# Substitutions in a minibinder against KWG Leptospira

A tyrosine sits in a proline-rich loop of our target, KWG Leptospira from Prevotella, offering a ring to lie against and a hydroxyl for hydrogen bonding. What suits a site like this? Everything said here about structure and binding comes from computation, not measurement.

The target sequence, possibly one domain of the protein: MEQKHIKTNILRKYFALSLISIALFFTNCAHTDSRLFVAEKNNLYGYVNAKGDTVVACKYLCSYTDTIVRIGFVGDNSGKIRCIDNKGNMLFYVFNFDNGPDYPSEGYFRIMDSNELFGFADTRGNVVIKPQYKFANPFKDGKAKVTNTGQKITADTISESHWHWASNNWFFISHKGKKLLSK

The 63-residue starting minibinder: MPGEVYVRPYTKMYKELLEKLKELAEKLEKDPGNKKLQKQYHYTAIDIKNTIKRLERGNPFAR

All substitutions are in the binder, and each variant is compared with the parent sequence, the best design so far.

## K36D/I46V

Both residues lie in helix 2, with unknown partners because the starting design has no reliable pose. Which binds more strongly, K36D/I46V or the parent sequence? Neither; the predictions look equivalent. D36 only grazes target I158, and V46 target H162, perhaps too lightly to matter.

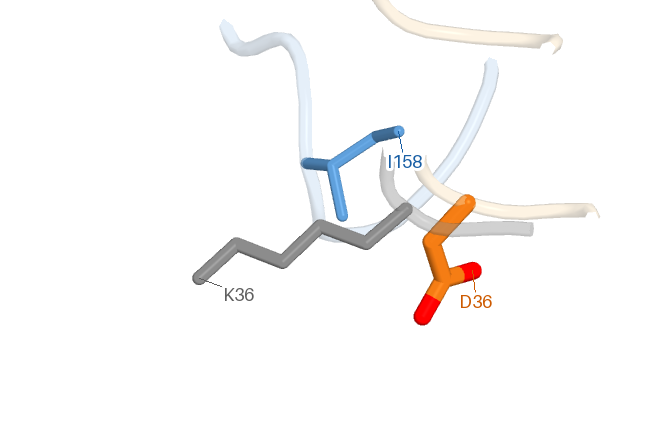
K36D near target I158, with the old side chain gray, the new one orange and target residues blue. Dashes in these pictures mark polar contacts in a single prediction; the discussion ignores those that don't recur across predictions.

## N50T

N50, in helix 2, also has no known partner. If we make N50T, do we lose affinity? No, predicted affinity is kept. Exchanging one small polar side chain for another leaves the pose uncertain.

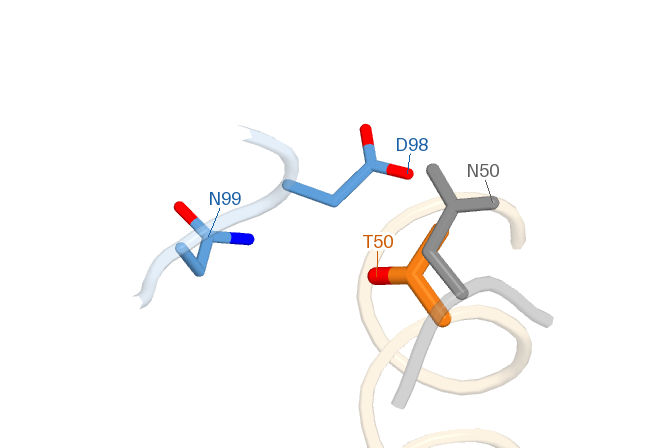
N50T with target D98 and N99.

## Y43R/N50D/F61Y

Y43 and N50 are in helix 2 and F61 in the terminal loop, all without established contacts. Does Y43R/N50D/F61Y weaken or strengthen binding? It is predicted to weaken it. With no trustworthy pose, contacts cannot tell us why.

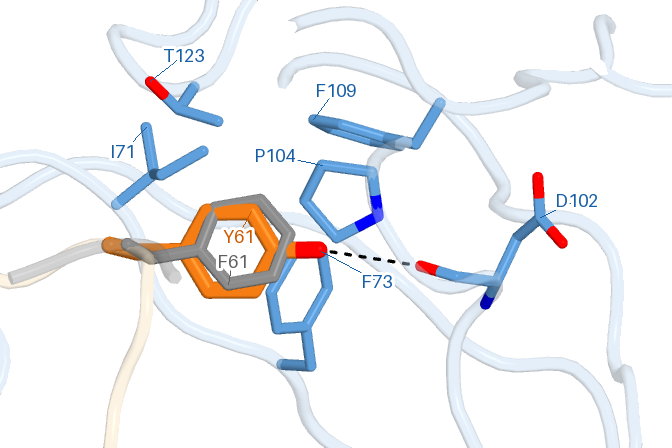
F61Y with target I71, F73, P104 and F109.

## Q40M

Q40 is another helix 2 residue without a known partner. Is Q40M a stronger binder than the parent sequence? No, it is modelled as equivalent. The greasier side chain does not settle the pose.

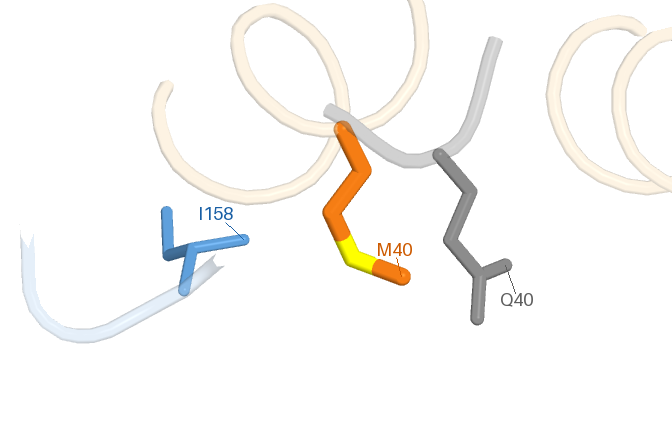
Q40M near target I158.

## Y6S/D47A

We cannot yet place Y6, in helix 1, or D47, in helix 2, against the target. Is Y6S/D47A likely to strengthen binding? No, the prediction is weaker. A ring and a carboxylate disappear together, and the unresolved pose cannot show which matters.

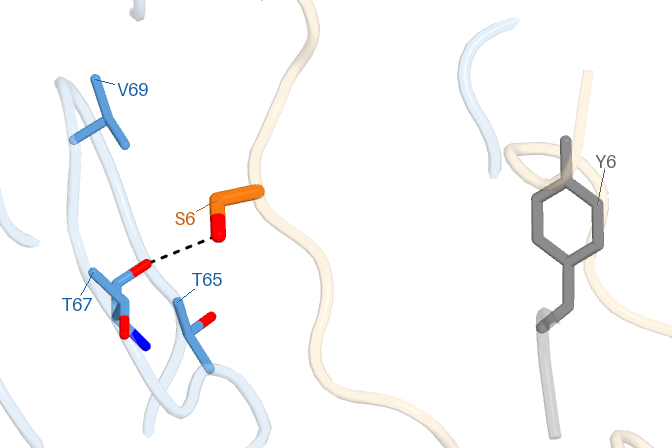
Y6S, with the old binder laid onto the new pose, near target T65, T67 and V69.

## N50R/R57F

Neither helix 2 residue has a defined contact. After N50R/R57F, how well do we expect this binder to bind? About as well as before. It gains a ring, yet its placement remains doubtful.

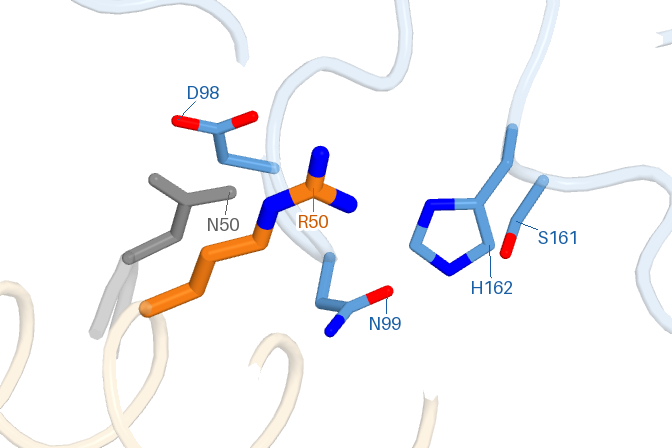
N50R with target D98, N99, S161 and H162.

## G3R/N50L/G58K

Two loop glycines and N50 change, none with known partners. How does G3R/N50L/G58K rank against the parent sequence? Their predicted binding is about equal. L50 rests against target D98, a poor chemical match for leucine, while R3 and K58 find no lasting contact. The parent sequence is still the starting design.

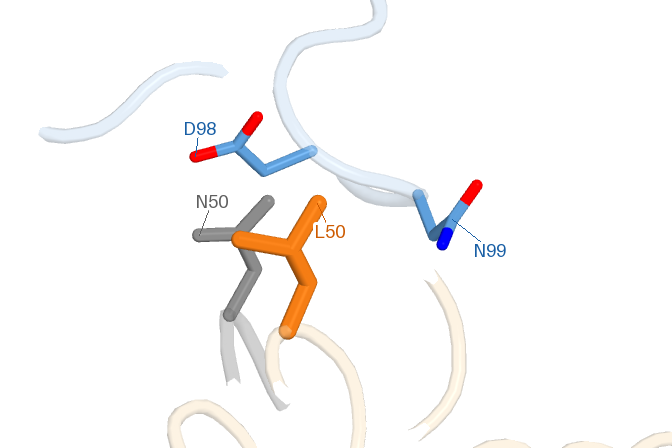
N50L with target D98 and N99.

## Y43E/F61Y

We return to Y43 in helix 2 and F61 in the loop, both still unplaced. Does Y43E/F61Y cost affinity? Yes, computed affinity falls. The pose is unreliable, and either substitution could be responsible.

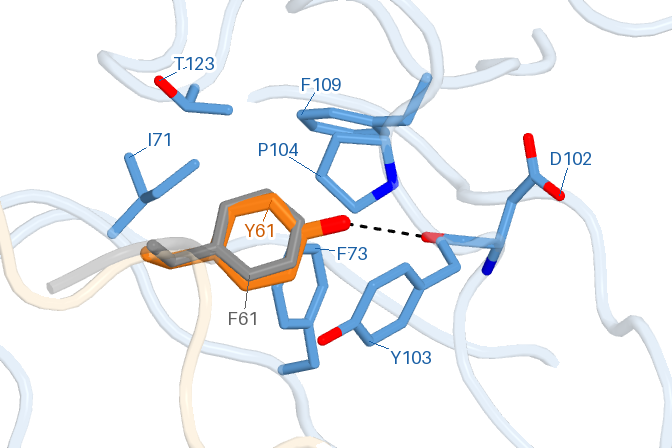
F61Y with target I71, F73, Y103, P104 and F109.

## Y43E/R54M

Here Y43 changes along with R54, another helix 2 residue of unknown contacts. Does Y43E/R54M weaken or strengthen binding? It weakens predicted binding, again without a dependable pose. Every variant that puts a charge at position 43 has fared worse, hinting that the tyrosine matters, although it never changes alone.

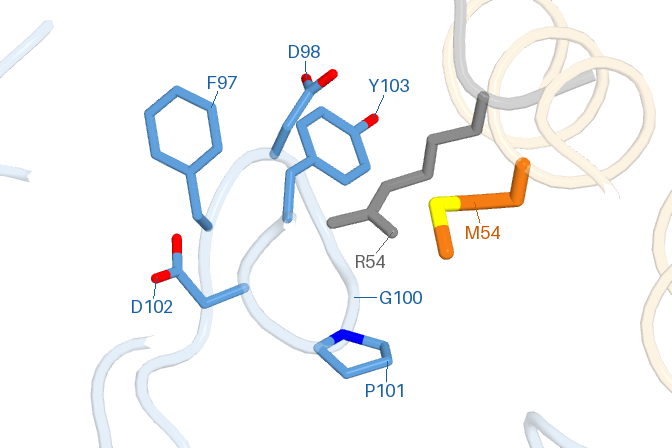
R54M with target F97, G100, P101 and Y103.

## R57K/F61W

R57 ends helix 2 and F61 lies just beyond, neither with a known partner. Is R57K/F61W a stronger binder than the parent sequence? Yes, it is predicted to be stronger, and both substitutions carry forward.

We now have a pose. K57 lies against target Y103, and W61 nestles among target F73, P101, Y103, P104, F109 and T123. The broad indole plausibly covers this aromatic, proline-rich patch better than a single ring, though K57 may share the credit.

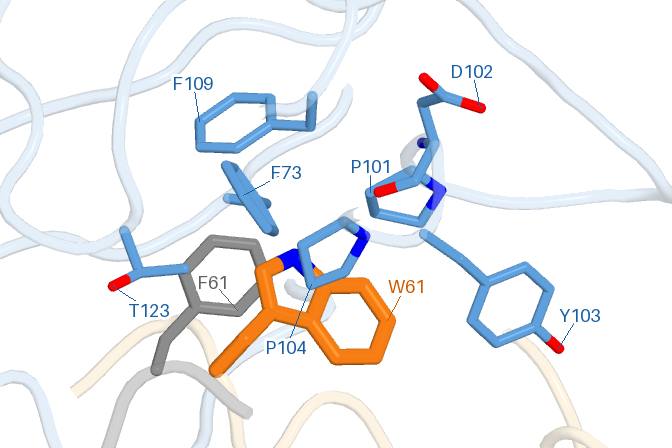
R57K/F61W, showing F61W among target F73, P101, Y103, P104, F109 and T123.

## V7S/E16S/N59D

V7 and E16, in helix 1, make no steady target contact. Loop residue N59 hydrogen-bonds to the backbone of target Y64 and leans on P101. Is V7S/E16S/N59D likely to strengthen binding? Yes, the predicted gain is large, and this becomes the parent sequence.

Neither serine engages the target, and D59 only brushes target Y64 and T65. Elsewhere, binder Y43 gains a backbone hydrogen bond to target H162, while binder K39 leaves target D156. These contacts do not explain so large a gain.

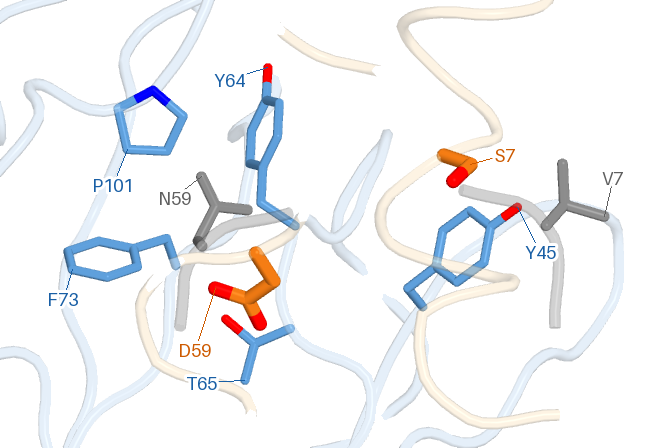
N59D and V7S with target Y45, Y64, T65, F73 and P101.

## P2F/P9A

P2, in the opening loop, skims target D66, and P9, in helix 1, sits against target Y64. After P2F/P9A, how well does the binder bind? Far less well, by prediction.

F2 finds no steady partner, and A9 scarcely reaches target S63 and Y64. Binder E4 loses its backbone hydrogen bond to target D66, and binder V5 leaves target V38 and Y45. New contacts from binder R8, K12 and K39 apparently cannot compensate. Either substitution may unseat the start of helix 1.

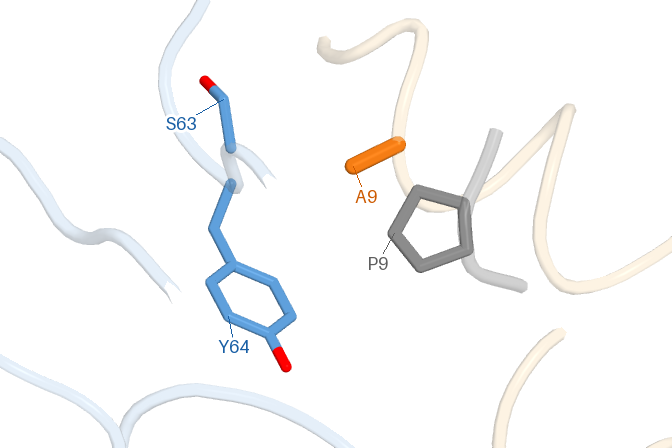
P9A with target S63 and Y64.

## V5R/Y43G

V5, in helix 1, packs against target V38, Y45 and S63, with a backbone hydrogen bond to D66. Y43, in helix 2, covers target A155 and H162, with a backbone hydrogen bond to the latter. Which binds more strongly, V5R/Y43G or the parent sequence? The parent, by a wide predicted margin.

The pose shifts. R5 hardly touches target D66, G43 keeps only glancing contacts around target H162, and binder E4 and Y6 lose their backbone bonds to D66. Despite new polar contacts from binder R8 and K12, giving up packing on both helices probably costs too much.

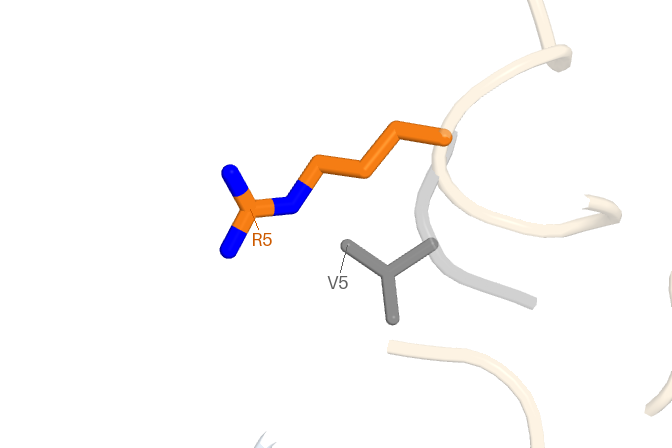
V5R, with the old binder laid onto the new pose and no target residue close enough to draw.

## P9L

P9, in helix 1, rests on target Y64. If we make P9L, do we lose affinity? No, we gain predicted affinity, and the leucine is kept.

L9 contacts target C62 as well as Y64, and binder N50 gains a hydrogen bond to target D98. Binder V5 leaves target S63, and the hydrogen bonds from binder R8 to target Y45 and binder Y43 to target H162 go. This substitution stands alone, so it earns the credit. Leucine likely helps by reaching farther over nonpolar surface, and it restores the backbone NH that proline lacks.

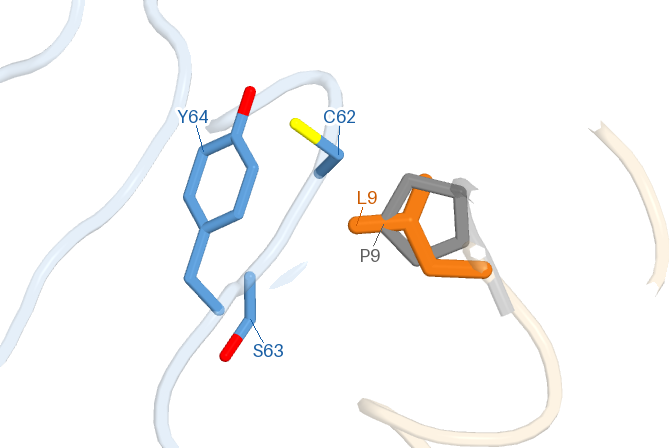
P9L with target C62, S63 and Y64.

## V5K/L9M/D47T

In helix 1, V5 touches target V38, Y45 and D66, and L9 touches target C62 and Y64. In helix 2, D47 lies against target H162 and hydrogen-bonds to it. Does V5K/L9M/D47T weaken or strengthen binding? It sharply weakens predicted binding.

No reliable pose survives. Lysine may suit the nonpolar contacts of position 5 as poorly as arginine seems to, but the other substitutions could also be responsible.

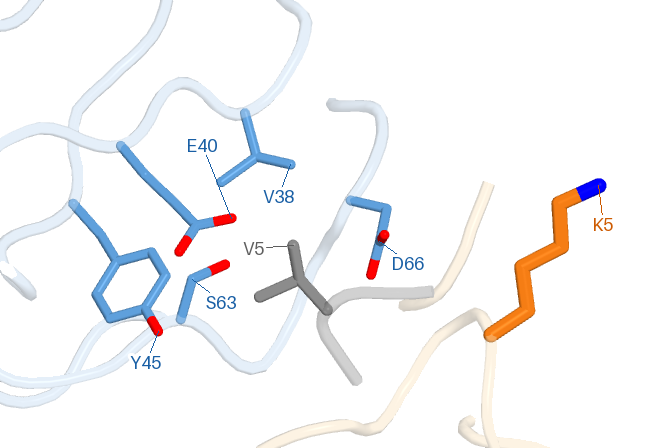
V5K, with the variant laid onto the earlier design's pose, near target V38, E40, Y45, S63 and D66.

## V5F/Y10H/K39I

V5 contacts target V38, Y45 and D66. Y10, also in helix 1, packs against target Y64 and hydrogen-bonds to the backbone of N99, while K39, in helix 2, lies against target D156. Is V5F/Y10H/K39I a stronger binder than the parent sequence? No, it is modelled as far weaker.

F5 and I39 keep their partners, but H10 barely reaches target Y64 and N99, and added target contacts from binder P60 and W61 do not rescue the variant. The shorter histidine is a natural suspect, though crowding by F5 or the lost positive charge beside D156 could contribute.

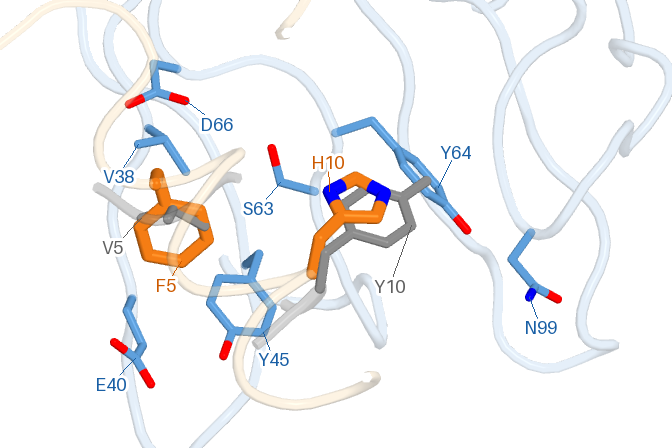
V5F and Y10H with target V38, Y45, Y64, D66 and N99.

## What does this target want?

The best design carries V7S/P9L/E16S/R57K/N59D/F61W, with a confidently modelled interface and far stronger predicted binding than the start.

Its sequence is: MPGEVYSRLYTKMYKSLLEKLKELAEKLEKDPGNKKLQKQYHYTAIDIKNTIKRLEKGDPWAR

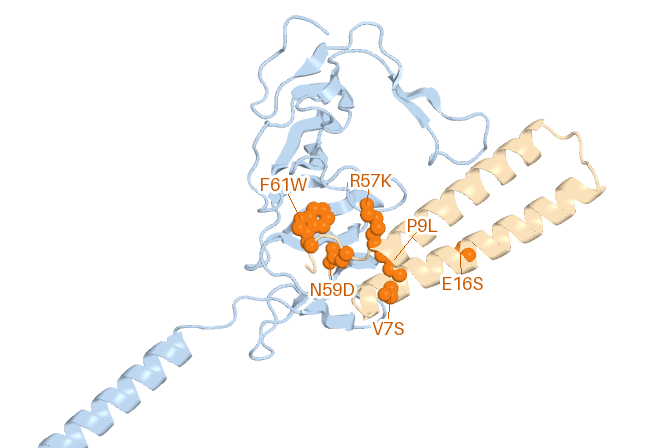
The final complex, with the target pale blue, the binder pale orange and side chains that differ from the start as orange spheres.

In helix 1, the predictions favor backbone hydrogen bonds from binder E4, V5 and Y6 to target D66, with a compact nonpolar side chain at position 5. Binder Y6, L9 and Y10 gather around target Y64, and leucine at position 9 has the most direct support. Binder R8 adds a salt bridge to target E40.

In helix 2, the favored design sets binder Y43 and D47 against target H162, and binder N50 hydrogen-bonds to target D98. The long side chains of binder K53, R54 and K57 line target Y103, and R54 also bonds to the backbone of target F97, G100 and P101. Beyond the helix, a large aromatic, binder W61, covers target I71, F73, P104 and F109.

The predictions disfavor variants with a charge at position 5, a smaller side chain at 6, 9 or 10, or a replacement for Y43. Each of those substitutions comes with others, so treat these as cautions about combinations.